Scientist: The target is a YcxB-like protein domain-containing protein from Tenacibaculum: MEASLKSKKYCIISSERNSYQLDLGHKTIELTFCQLLVLRKKIKYYTSFDKLEKLLNGDNYVLIFLADKSHLLYLDIPHLIELKDLIESIFI

The starting nanobody, numbered sequentially along its chain: QVQLVESGGGLVQAGGSLRLSCAASGSVDSIVLTGWYRQAPGKERELVAAITFSSGTTYYADSVKGRFTISRDNAKNTVYLQMNSLKPEDTAVYYCAAYSDRPNSKYWGQGTQVTVSS

Modelled complex:
Amino acid sequence: MEASLKSKKYCIISSERNSYQLDLGHKTIELTFCQLLVLRKKIKYYTSFDKLEKLLNGDNYVLIFLADKSHLLYLDIPHLIELKDLIESIFI
Amino acid sequence: QVQLVESGGGLVQAGGSLRLSCAASGSVDSIVLTGWYRQAPGKERELVAAITFSSGTTYYADSVKGRFTISRDNAKNTVYLQMNSLKPEDTAVYYCAAYSDRPNSKYWGQGTQVTVSS
Repeated sequence: MEASLKSKKYCIISSERNSYQLDLGHKTIELTFCQLLVLRKKIKYYTSFDKLEKLLNGDNYVLIFLADKSHLLYLDIPHLIELKDLIESIFI
Repeated sequence: QVQLVESGGGLVQAGGSLRLSCAASGSVDSIVLTGWYRQAPGKERELVAAITFSSGTTYYADSVKGRFTISRDNAKNTVYLQMNSLKPEDTAVYYCAAYSDRPNSKYWGQGTQVTVSS
């Protein structure tokens, strides 16, 4: 049985092989568990208060490489927050 | 389009409390995050607190942790900032801002003055 976690725009689907499919609507990125942990760490970094404050006063987006630099994400602030919430829900 | 109206500012003695309100109207279903900012004279505008609408996760500046609480009332489309143990350095114009995902836009209120006397 696959487990599916959803936010308003994004979802993550886990499979029986311990892989994760991150569905961003316009594309789907397959991540190993280790790559998911790397993404989680990057998201935590960019959603710390000091980084959010700078983003909100500056360009209002971040660029994040994932899956060993095979994918580049452009995330504006609402999507960055939604992705953080989605990923953290996996580790509750 | 989203319109935001702040209220609840005023003059208060140090140690006192105020509750700010940010009432949203218009395309409120598109709001994904609301934040309170403040700007003191001669300083850059700074984020004070934020709340996400999907999970209710809250964020606070270190300078206000334990004193300020952000919350929301979805029935009234209103976000609150409860400010306790106020200090003169909290004196500023407080703005609410909402971030919409449709289109991806930031909306600001006109601001409400908070003045904390020593």

Colleague: All structures and binding outcomes here are computed, with predicted interfaces standing in for measurements.

Scientist: Round one is K106->L in CDR3, where the lysine hydrogen-bonds to the backbone of target L56. Does the predicted grip weaken or strengthen?

Colleague: Neither, it is essentially unchanged, so the starting design stays. Leucine cannot make that bond, but with no reliable pose I cannot say what compensates.

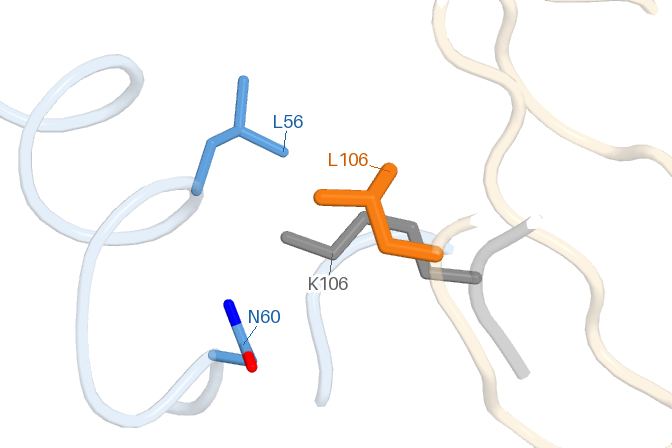
K106->L near target L56 and N60, with the old side chain gray, the new one orange and target residues blue. Dashes in these pictures mark polar contacts in a single prediction; the discussion ignores those that don't recur across predictions.

Scientist: Next is D101->N in CDR3. The aspartate rests against target K9, near the similarly negative E82. Keep, cut or indifferent?

Colleague: Indifferent; predicted binding is flat, so D101 stays. Asparagine hydrogen-bonds to target E82 but leaves K9, perhaps an even trade.

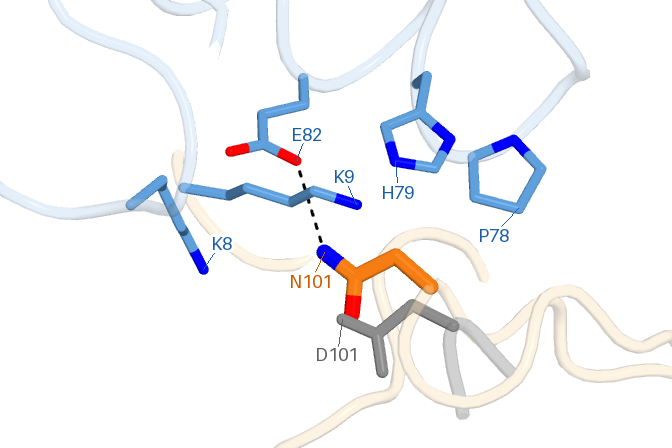
D101->N with target K8, K9, P78 and E82.

Scientist: In CDR2, T52 lies against target I81, while Y59 touches target L52 and hydrogen-bonds to K84. Should I expect T52->K/Y59->V to boost binding?

Colleague: No, expect a decline. The pose is uncertain. Lysine may suit I81's greasy surface poorly, and valine may fall short of L52, but neither edit is isolated.

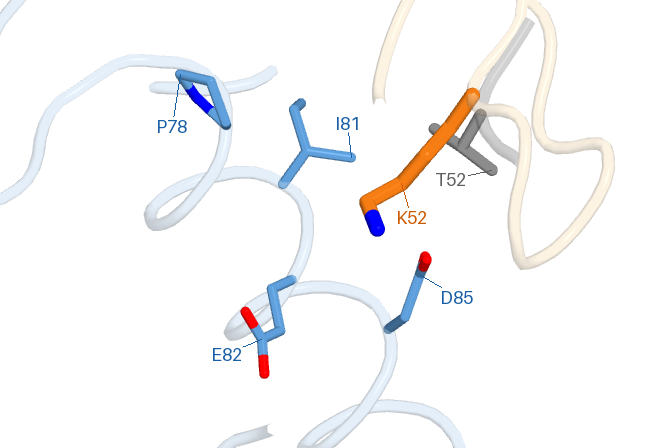
T52->K with target P78, I81, E82 and D85.

Scientist: Does K106->I, replacing the hydrogen-bond donor to target L56's backbone, weaken binding?

Colleague: Yes, in the prediction it does. No dependable pose emerges. Leucine also lacks the donor and is tolerated, so isoleucine's branching near the backbone may be the problem.

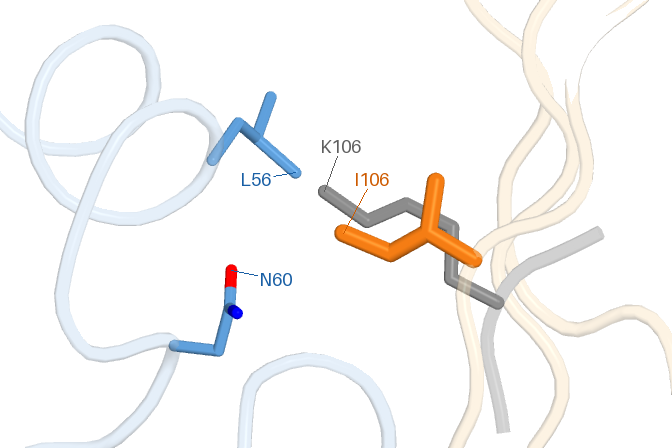
K106->I beside target L56 and N60.

Scientist: T52->L/K106->N changes the residues meeting target I81 and L56's backbone. Is the modelled grip weaker or stronger?

Colleague: Weaker, again without a trustworthy pose. Leucine could crowd I81, or asparagine could be too short to reach L56; the pair leaves the cause open.

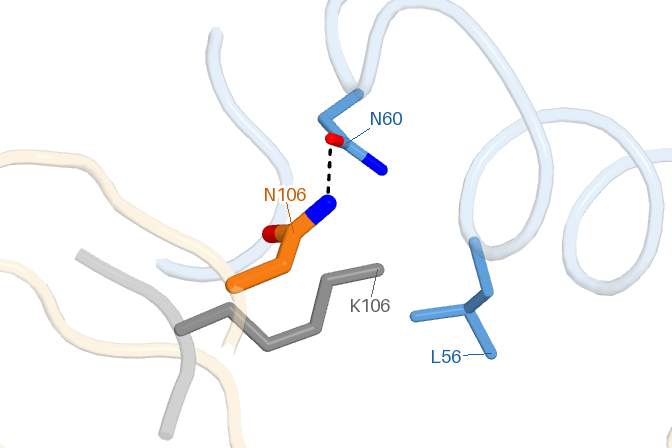
K106->N beside target L56 and N60.

Scientist: Give me a call on D101->Q, replacing the aspartate that touches target K9 near E82.

Colleague: Indifferent; computed binding is level, and D101 stays. Glutamine hydrogen-bonds to target E82, and binder Y59 gains contact with target F49. As with asparagine, relieving the repulsion may just offset leaving K9.

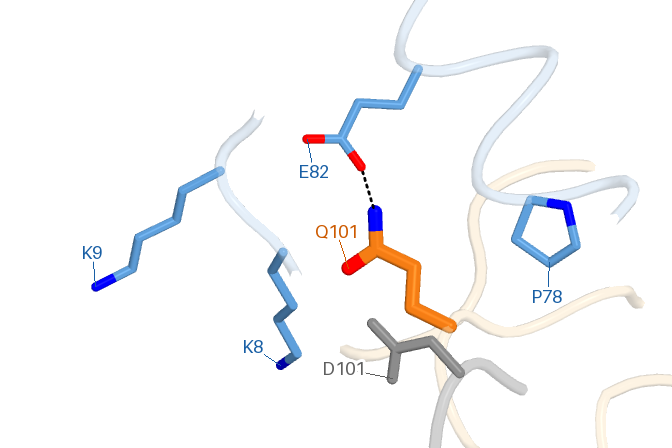
D101->Q with target K8, K9, P78 and E82.

Scientist: In CDR3, Y99 sits against target L56 and P78, while P103 has no steady contact. Should I expect a boost from Y99->L/P103->N?

Colleague: Yes, a boost is predicted, and both edits carry forward. L99 nestles against target I77 and P78, N103 makes no lasting contact, and binder D101 gains a salt bridge to target K8. Leucine may fit this nonpolar helical patch better, though losing proline could also relax the loop.

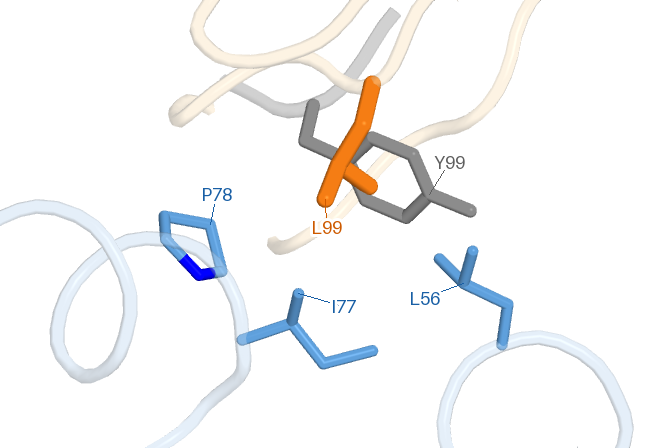
Y99->L with target L56, I77 and P78.

Scientist: Y59 touches target L52 and hydrogen-bonds to K84. Does Y59->F weaken binding against the best design so far?

Colleague: No, it strengthens predicted binding, so F59 stays in. The ring keeps its contact with L52 and gives up the hydrogen bond. A hydroxyl must shed water to enter an interface, and that bond may not repay the cost.

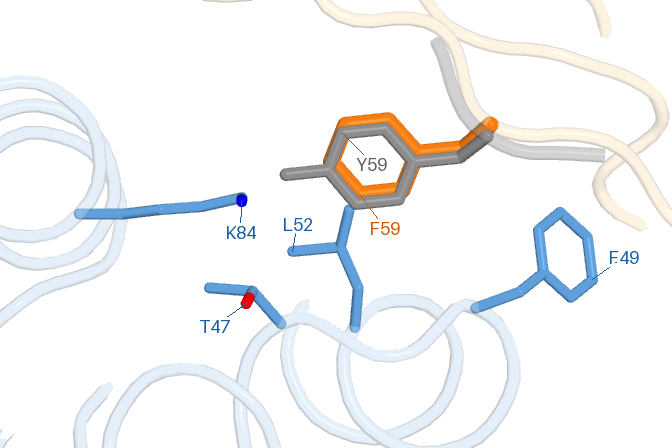
Y59->F with target T47, F49, L52 and K84.

Scientist: S54 in CDR2 only grazes target D85. Does S54->F loosen or tighten the modelled grip?

Colleague: It loosens it. F54 presses against D85 and bonds to it through the backbone. Other contacts form too, including binder V32 with target E82, but binder D101 leaves target P78. Covering a carboxylate with a bulky ring may cost more than these contacts return.

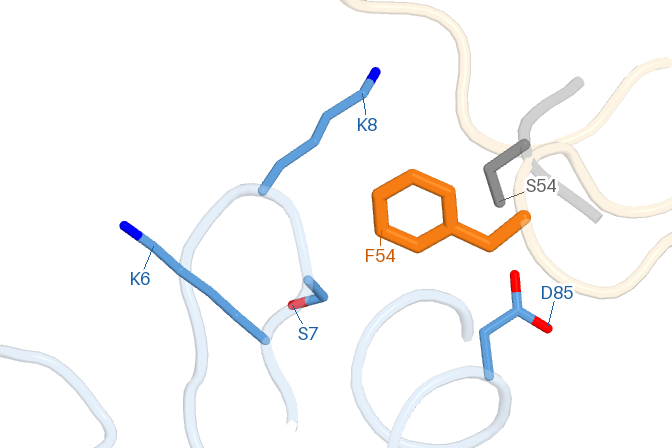
S54->F with target K6, S7, K8 and D85.

Scientist: L99->Y restores tyrosine where leucine meets target I77 and P78. Keep, cut or indifferent?

Colleague: Cut; predicted binding worsens sharply, and the pose becomes unreliable. With N103 and F59 retained, this shows that leucine itself matters here, probably through its smaller, nonpolar shape.

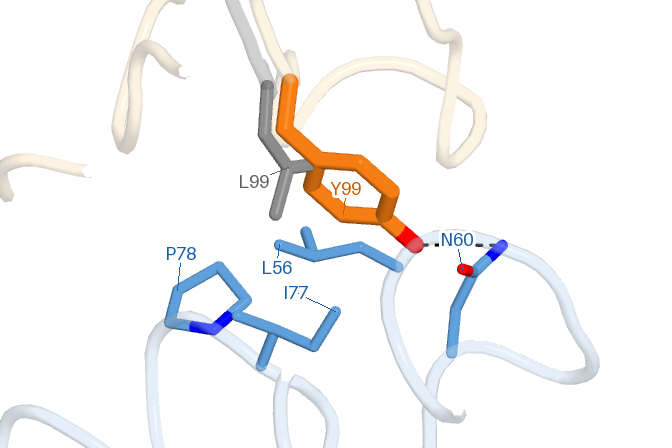
L99->Y with target L56, N60, I77 and P78.

Scientist: S55 in CDR2 hydrogen-bonds to target D85. Is S55->H likely to boost binding?

Colleague: No, a decline is predicted. Histidine hydrogen-bonds to target D85 and K6's backbone and touches S89. CDR1 gains backbone bonds to target K8, while binder D101 loses target P78. These mostly added contacts do not explain the drop.

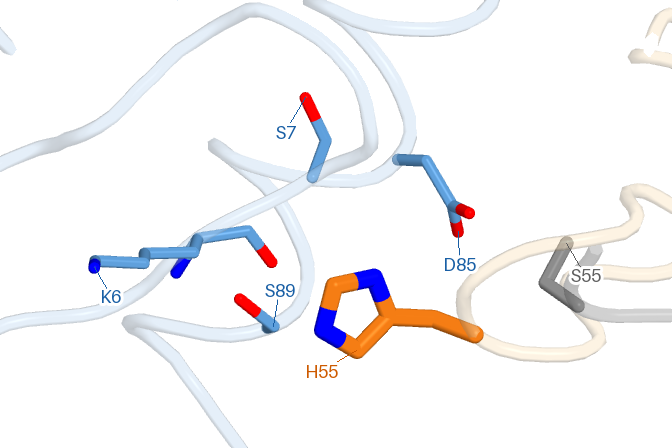
S55->H with target K6, S7, D85 and S89.

Scientist: F59 lies against target L52, and L99 against I77 and P78. Does F59->L/L99->P weaken binding?

Colleague: Yes, severely in the prediction, leaving no credible pose. Leucine may underfill the ring's place, and proline may distort CDR3, but I cannot divide the blame.

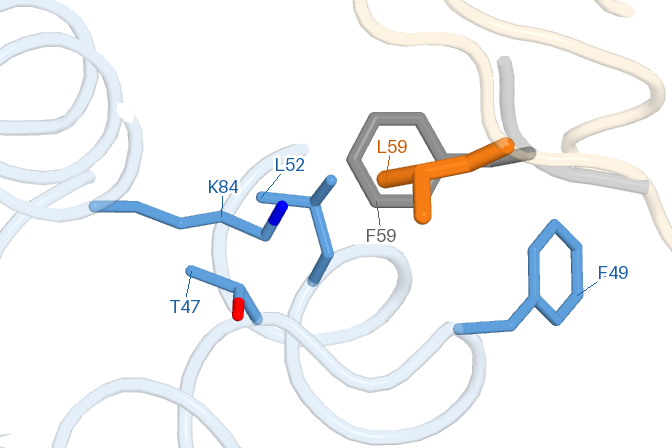
F59->L with target T47, F49, L52 and K84.

Scientist: V32 in CDR1 touches target P78 and I81, and D101 now touches P78. What does V32->I/D101->T do to the predicted grip?

Colleague: It weakens it greatly. I32 keeps both partners, but T101 only brushes P78. Binder L33 loses target L56, and framework L47 loses its backbone bond to target E53. Those distant losses suggest the nanobody shifts, through either edit or both.

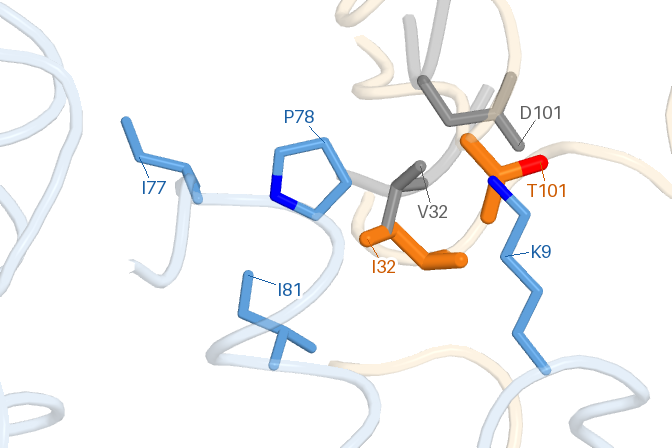
V32->I/D101->T with target K9, I77, P78 and I81.

Scientist: What is your call on S55->L, replacing the serine that hydrogen-bonds to target D85?

Colleague: Keep; predicted binding improves greatly, making this the best design so far. L55 bonds to D85 through its backbone and lies along target D85, E88 and S89. Binder T52 gains a hydrogen bond to D85, and D29 and I31 gain backbone bonds to target K8. Histidine brings those K8 bonds too, so the advantage may lie in leucine covering the helix's carbon atoms without burying a polar side chain.

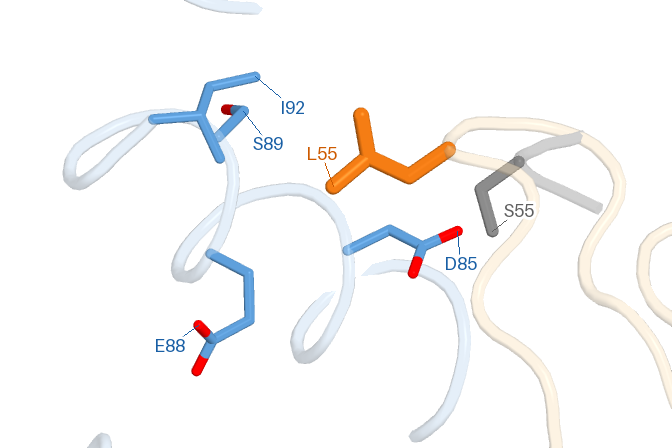
S55->L with target D85, E88, S89 and I92.

Scientist: L33 in CDR1 contacts target L56 and I81, while S54 now hydrogen-bonds to target E82 and touches D85. Should I expect L33->F/S54->A to help?

Colleague: No, expect a steep decline. F33 keeps its partners, but A54 loses the E82 bond. Despite some gains in CDR3, binder F53, F59 and L99 lose target K8, T47 and P78, respectively. The larger ring, the missing hydroxyl or both could be responsible.

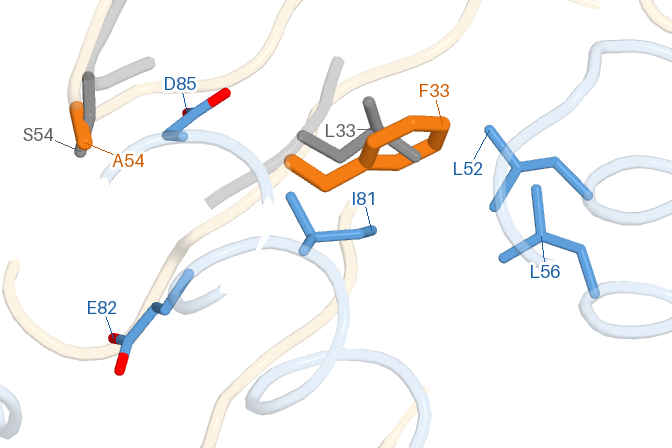
L33->F/S54->A with target L52, L56, I81, E82 and D85.

Scientist: S100 in CDR3 scarcely reaches target P78. Does S100->L weaken binding?

Colleague: No, predicted binding looks unaffected, and serine stays. Leucine hardly reaches P78 either. Nearby changes may cancel, such as binder D101 trading its salt bridge with target K9 for a backbone bond.

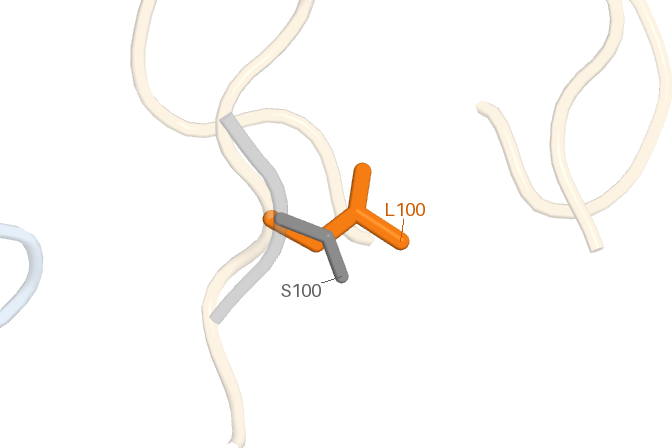
S100->L, with no target residue close enough to be drawn.

Scientist: S30 in CDR1 just skims target K8. Does S30->A weaken or strengthen the grip?

Colleague: Neither, the predicted grip holds, so S30 stays. Alanine skims K8 too, suggesting the hydroxyl contributes little.

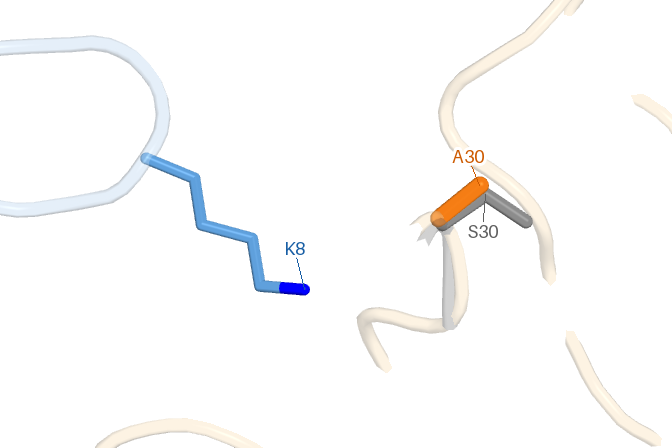
S30->A beside target K8.

Scientist: Which design comes out best overall?

Colleague: The one carrying S55->L/Y59->F/Y99->L/P103->N. It is predicted to bind far better than the start, with moderate confidence in its interface: QVQLVESGGGLVQAGGSLRLSCAASGSVDSIVLTGWYRQAPGKERELVAAITFSLGTTFYADSVKGRFTISRDNAKNTVYLQMNSLKPEDTAVYYCAALSDRNNSKYWGQGTQVTVSS

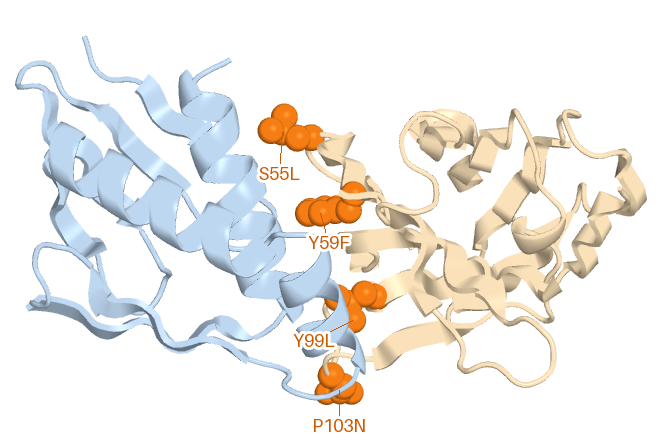
The final complex, with the target pale blue, the binder pale orange and side chains that differ from the start as orange spheres.

Scientist: So what does this target want from a binder?

Colleague: The predictions favor well-fitted nonpolar side chains against its helices: leucine at binder 99 for target I77 and P78, phenylalanine at 59 for T47, L52 and K84, and leucine at 55 along D85, E88 and S89. Binder V32 and L33 cover target P78, L56 and I81, while framework L47 and A61 meet target F49.

Polar contacts surround these patches. Small hydroxyl side chains at binder 52, 54 and 57 bond to target E82 and D85, and CDR1's backbone holds target K8. Binder D101 pairs with target K9 and K106 bonds to target L56's backbone, though both tolerate some replacements, as do positions 30 and 100.

The predictions disfavor phenylalanine at 54, histidine at 55, tyrosine at 59 or 99, and isoleucine at 106. Enlarging 32, 33 or 52 also looks risky, though the evidence comes only from paired edits. Overall, they favor a close fit over extra bulk or extra hydrogen bonds.